Changing a nanobody against ribonuclease P protein component 4

The target is ribonuclease P protein component 4 from Halobacteria: MDIAAERIERLHELARAAATEDDHDRARYYVRLARRVAERNRLALPRKFRRFTCDRCDAYLRPGRNARVRLQDGHVVITCDCGAHARYPYGNDDGNDEASEREDDTP

The starting nanobody, numbered sequentially along its chain: QLQLVESGGGLVQAGGSMRLSCAASGSISNYDMGWHRQAPGKQRELVAAIILGVAAPDDSVKGRFTISRDNTKNTVYLQMNSLKVEDTAVYYCARIELSDSGFYYYWGQGTQVTVSS

In silico complex, binder last:
Amino acid sequence: MDIAAERIERLHELARAAATEDDHDRARYYVRLARRVAERNRLALPRKFRRFTCDRCDAYLRPGRNARVRLQDGHVVITCDCGAHARYPYGNDDGNDEASEREDDTP
Amino acid sequence: QLQLVESGGGLVQAGGSMRLSCAASGSISNYDMGWHRQAPGKQRELVAAIILGVAAPDDSVKGRFTISRDNTKNTVYLQMNSLKVEDTAVYYCARIELSDSGFYYYWGQGTQVTVSS
């Protein structure tokens, strides 16, 4: 088990908790710290963490509060209040295959 | 393992309403959830989703369909109003998980919705 990866995971939980309390400055601080830990250790942030972060201003995204979401042409478009956009495919993909089961639902 | 079970489908007249339910065996509160449908001879298509906690219908059903979630019951709903014959399809619930290799879809078995004229 990698200590740096554990630190990044804990920082994700802290960022999520801060954002849930609408403390967006503290959430951004945790996102920035997680990016620094990842850089120092030559790791990438996990996709599940990056998806909740703005690549421009490091906000932890809370759609409806500091970001907007819409569905467009089989893509999700997320717009941060800072003006940055992220798009990713969603839905009408080639996913006729069922996702294989995952481990238990306890994260 | 996660299991998703859809219910609430059936036969309904055009102009009617129907509410679908999707009961999950595990947590849904931190995941994207979606309703998809597949009409005969067509590809499965997204109808509505909860994305990062926010409900968003596809433009094709905006104003008629509403997705919602009850995290205490691990249940996702699709309220369908002003139903049209072209809404006839098998409706699937999905939990969508992003991994480093891409999106994984955990599909339910589907529930048939048939809209008669």

Every structure and outcome here comes from computational prediction, and none has been measured in an assay.

Problem 1. In which direction does L to M at binder position 52, in CDR2, push predicted binding?

Solution. Upward, and this design becomes the reference on which further changes are made. Methionine meets the same target residues as leucine: R51, F52, P63 and I78. The pose shifts, and the flexible chain may fit better, but the contacts alone do not explain the gain.

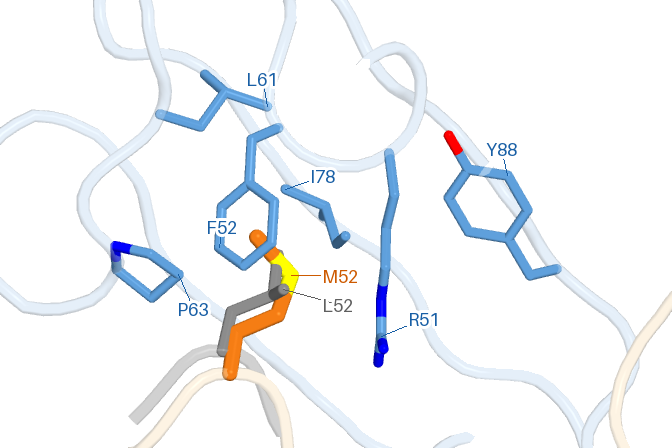
L (gray) to M (orange) at position 52, with target R51, F52, P63 and I78 among the residues in blue. These views use one predicted model apiece and draw its polar contacts as dashes; some don't hold up in repeat predictions, and the text doesn't count them.

Problem 2. Does Y to I at position 104, in CDR3, compromise predicted recognition of the target?

Solution. Yes, it is compromised. The tyrosine has no stable contact, and isoleucine only grazes target D93. The cost may be indirect: the binder shifts, losing the hydrogen bond from its D32 and the packing of its I51 and I96 against target Y90.

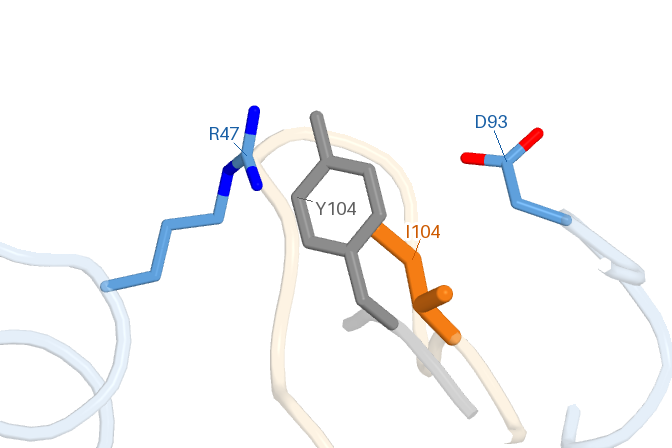
Y to I at position 104 near target R47 and D93, with the old binder overlaid on the new pose.

Problem 3. Is predicted binding preserved, improved or reduced following Y to N at position 105, in CDR3?

Solution. Preserved, and the reference stays. Tyrosine's hydrogen bond to the backbone of target G91 gives way to glancing contact with target G95, N96 and D97. The shifted pose gains and loses contacts elsewhere, which may balance out.

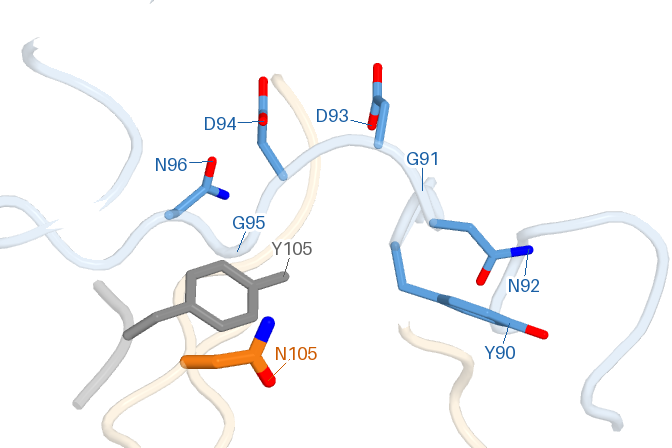
Y to N at position 105, beside target Y90 through N96.

Problem 4. Does D to Q at position 100, in CDR3, leave predicted binding unchanged?

Solution. Yes, about unchanged, and the change is not kept. Aspartate touches target P46 and hydrogen-bonds with target R47, whereas glutamine finds no lasting partner. Binder L98 picks up a backbone hydrogen bond to that arginine, perhaps compensating.

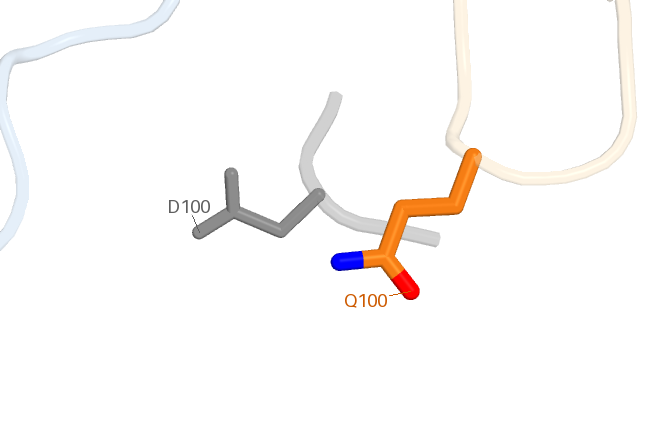
D to Q at position 100, with the old binder overlaid on the new pose.

Problem 5. How would you characterise the predicted outcome of A to F at position 56, in CDR2?

Solution. Impaired binding. Alanine rests against L71 on a target strand, and phenylalanine also reaches its neighbours V69 and R70. The ring seems to displace the binder, whose L46 and I51 lose contacts along that strand.

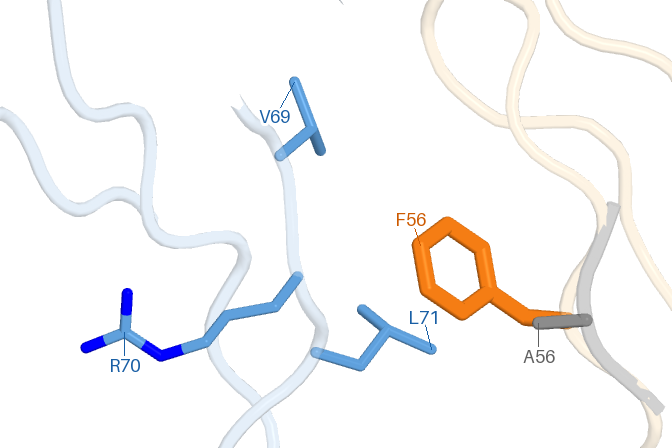
A to F at position 56 near target V69, R70 and L71, with the old binder overlaid on the new pose.

Problem 6. If we introduce D to W at position 32, in CDR1, should we expect the binder to improve?

Solution. No, expect a steep decline. Aspartate forms a salt bridge with target R51 and a hydrogen bond with target Y90. With tryptophan, the binder cannot be placed reliably, suggesting that a bulky, neutral ring cannot replace this charged anchor.

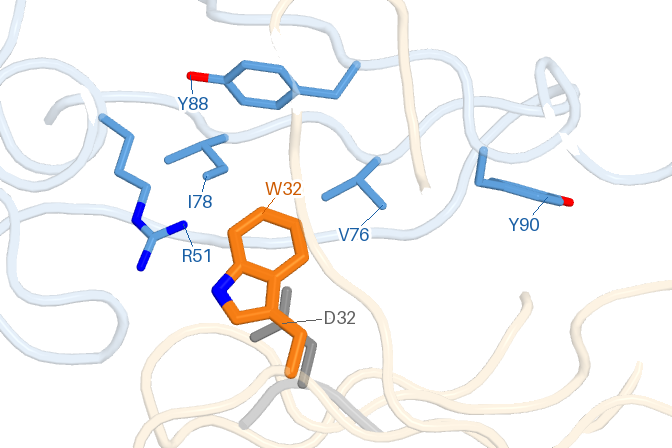
D to W at position 32, with target R51, Y88 and Y90.

Problem 7. In which direction do M to W at position 52 and V to A at position 54, both in CDR2, push predicted binding?

Solution. Upward, and both enter the reference. Tryptophan keeps target F52 and P63, leaves R51 and I78, and spreads onto R16, Y60, L61 and R62. Alanine touches target P63, as valine does. The broad ring plausibly suits this patch, but the design cannot separate the two contributions.

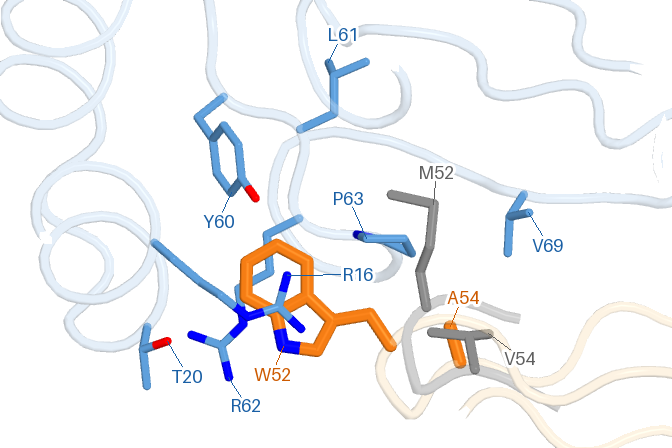
M to W at position 52 and V to A at position 54, with target R16 and Y60 through P63.

Problem 8. Does I to V at position 51, in CDR2, compromise or aid predicted recognition?

Solution. It compromises it. Isoleucine lies against target F52, V69 and V76, while valine trades V76 for target Y90. The shorter chain probably fills this hydrophobic surface less well.

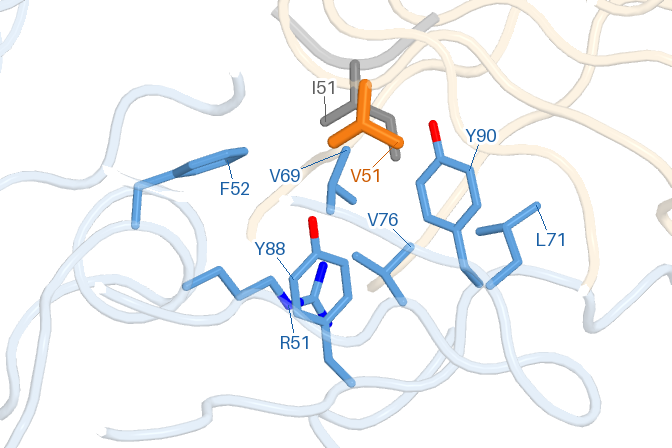
I to V at position 51, with target F52, V69, V76 and Y90.

Problem 9. Is predicted binding preserved, improved or reduced following L to D at position 98, in CDR3?

Solution. Improved, and this becomes the reference. Leucine sits among R47, K48 and R51 on a positively charged target helix. Aspartate forms salt bridges with both arginines, so matching their charge is the likely benefit.

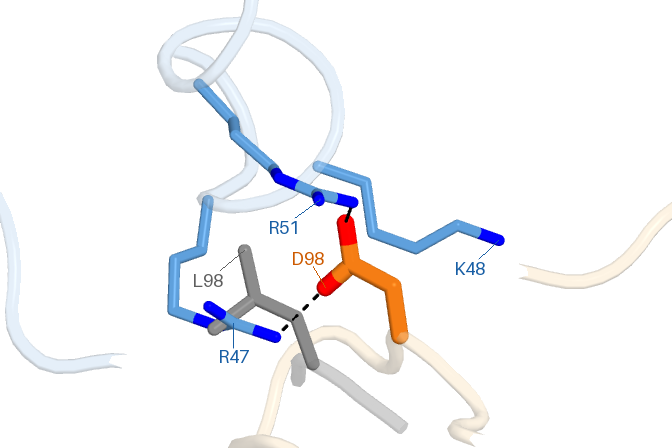
L to D at position 98, with target R47, K48 and R51.

Problem 10. Does D to W at position 32, made in this newer reference, leave predicted binding unchanged?

Solution. No, it goes down sharply. Tryptophan settles against target F52 and V76 in a shifted pose, without aspartate's bonds to target R51 and Y90. The acid at binder position 98 apparently cannot cover for the missing one.

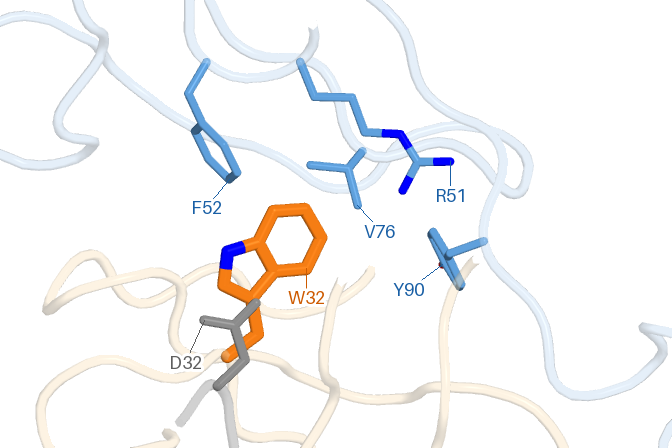
D to W at position 32, with target R51, F52, V76 and Y90.

Problem 11. How would you characterise the predicted outcome of F to H at position 103, in CDR3?

Solution. Severely impaired binding. Phenylalanine nestles among target R47, R51, Y88 and Y90. Histidine keeps Y90 and hydrogen-bonds with target R47 and D94, but loses R51 and Y88. The polar bonds seem a poor exchange for nonpolar packing.

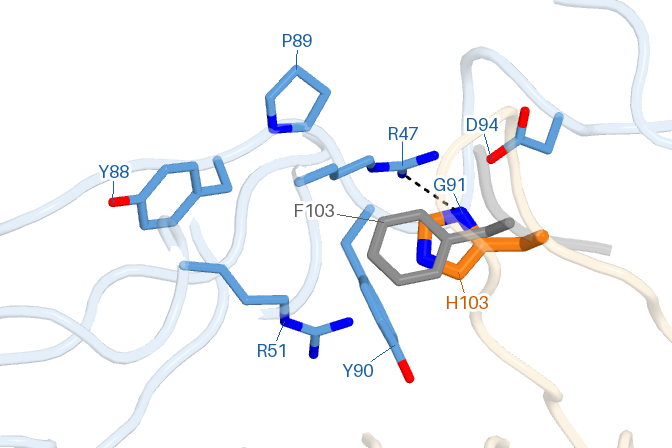
F to H at position 103, with target R47, R51, Y88, Y90 and D94.

Problem 12. If we introduce S to R at position 99, in CDR3, should we expect the binder to improve?

Solution. No, expect no meaningful change, and serine stays. Both residues hydrogen-bond to target R47 through their backbone, which probably explains why the side chain matters little.

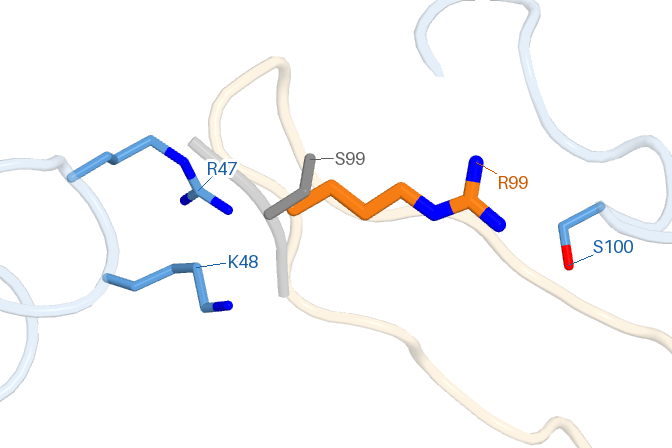
S to R at position 99, with target R47, K48 and S100.

Problem 13. In which direction do D to N at position 32 and Y to M at position 106, in CDR3, push predicted binding?

Solution. Far downward. Asparagine resembles aspartate in size but lacks its charge, and the bonds to target R51 and Y90 disappear. Neither residue at binder position 106 holds a stable contact here. That points to position 32, although the paired changes leave it unproven.

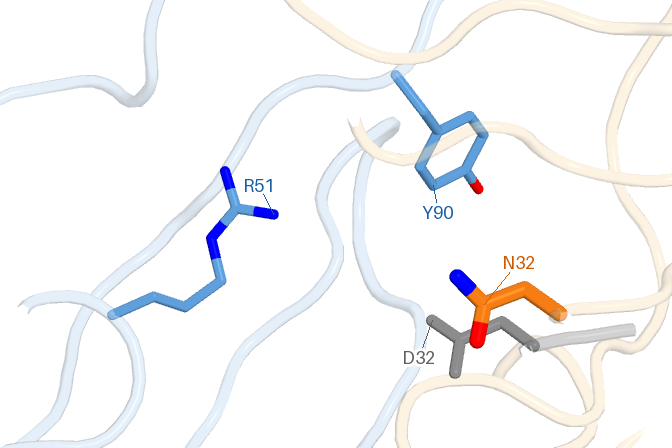
D to N at position 32, with target R51 and Y90.

Problem 14. Do A to V at position 56 and D to E at position 98 aid or compromise predicted recognition?

Solution. They compromise it. Valine adds contact with target R70, while binder P57 loses its backbone hydrogen bond with target L71. The longer glutamate touches target K48 and keeps the salt bridge to R51, but loses the one to R47. Either change, or both, could be responsible.

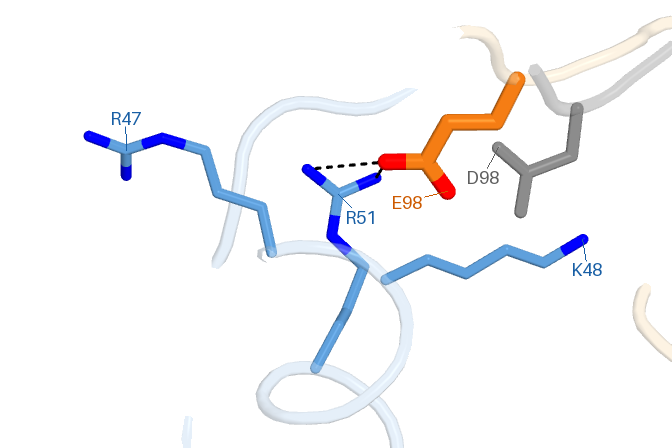
D to E at position 98, with target R47, K48 and R51.

Problem 15. Is predicted binding preserved, improved or reduced following W to Y at position 52?

Solution. Greatly reduced. Tyrosine retains target F52, Y60, R62 and P63 but no longer reaches R16, and backbone hydrogen bonds to target L71 and R47 are lost elsewhere. Tryptophan's larger ring may help seat the whole binder.

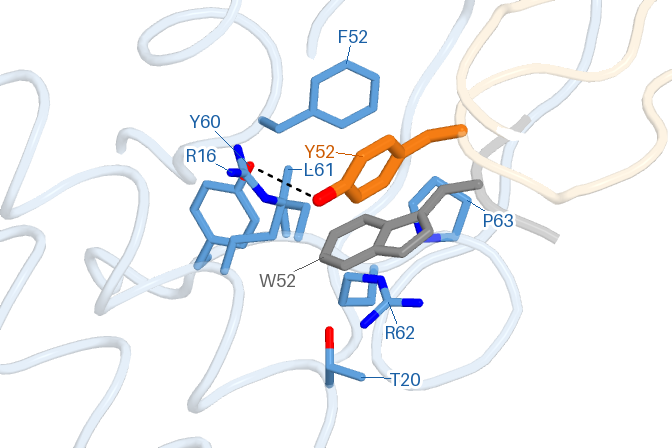
W to Y at position 52, with target R16, F52 and Y60 through P63.

Problem 16. Does I to N at position 51 leave predicted binding unchanged?

Solution. No, it goes down. Isoleucine in this reference contacts target F52, V76 and Y90. Asparagine merely brushes target R16, with the binder in a different pose. As with valine, the loss of hydrophobic bulk is a likely cause.

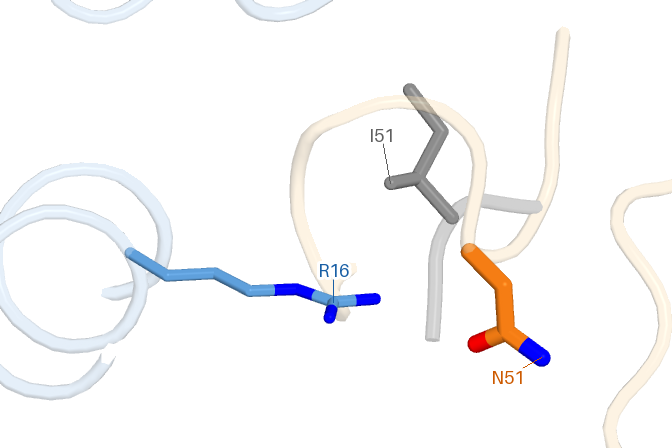
I to N at position 51 near target R16, with the old binder overlaid on the new pose.

Problem 17. How would you characterise the predicted outcome of A to I at position 54?

Solution. Severely impaired binding. Both residues touch target P63, but with isoleucine, binder W52 leaves target R16 and meets R51 and I78. Extra bulk at position 54 may push the tryptophan out of its preferred seat.

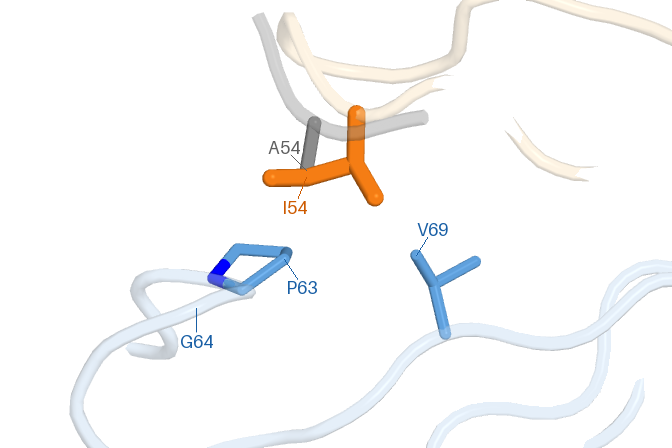
A to I at position 54, with target P63, G64 and V69.

Problem 18. If we introduce A to D at position 56, should we expect the binder to improve?

Solution. No, expect a large decline. Alanine fits against target V69 and L71, while aspartate yields no trustworthy pose. Burying a charge against these nonpolar residues is probably costly, even with target R70 nearby.

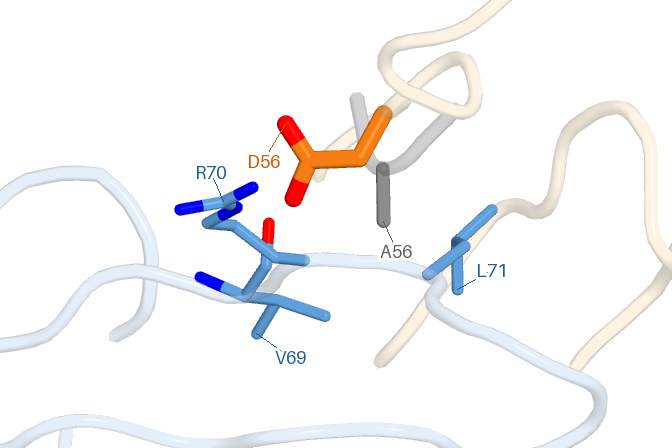
A to D at position 56, with target V69, R70 and L71.

Problem 19. In which direction does D to I at position 100 push predicted binding?

Solution. Downward. Aspartate here only skims target P46, R47 and K48, and isoleucine makes no lasting contact. Binder P57 loses its backbone bond with target L71, but the local contacts do not explain the decline.

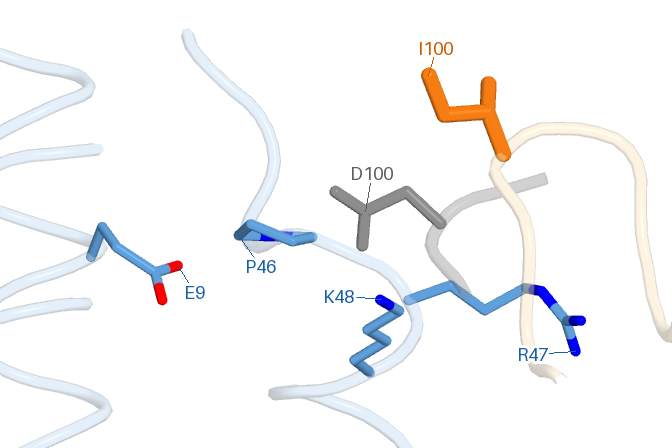
D to I at position 100, with target P46, R47 and K48.

The best design comes from Problem 9 and is predicted to bind far better than the start, with a confidently modelled interface. It carries L to W at position 52, V to A at position 54 and L to D at position 98.

Its sequence is: QLQLVESGGGLVQAGGSMRLSCAASGSISNYDMGWHRQAPGKQRELVAAIIWGAAAPDDSVKGRFTISRDNTKNTVYLQMNSLKVEDTAVYYCARIEDSDSGFYYYWGQGTQVTVSS

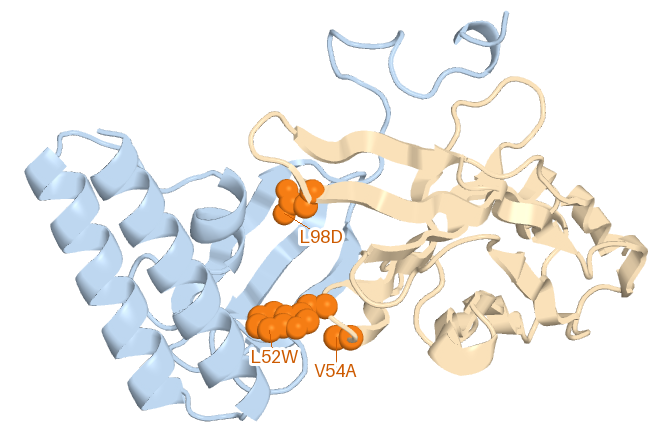
The final complex, with the target pale blue, the binder pale orange and the changed side chains as orange spheres.

The predictions favour a binder that meets the target's basic helix with aspartates: binder D32 pairs with target R51 and hydrogen-bonds to Y90, while binder D98 bridges target R47 and R51. Around these charges they favour close hydrophobic packing, with tryptophan at position 52 spanning target R16, F52 and the loop around P63, isoleucine at 51 against target F52 and V76, and phenylalanine at 103 against target Y88 and Y90.

Binder positions 54 and 56 do best as alanine, probably because a small side chain lets CDR2 lie close to target P63 and the L71 strand. Position 99, which bonds through its backbone, tolerates arginine. The predictions argue against removing the acid at 32, shrinking the ring at 52, placing smaller or more polar residues at 51 or 103, adding bulk at 54 or 56, and putting a negative charge at 56.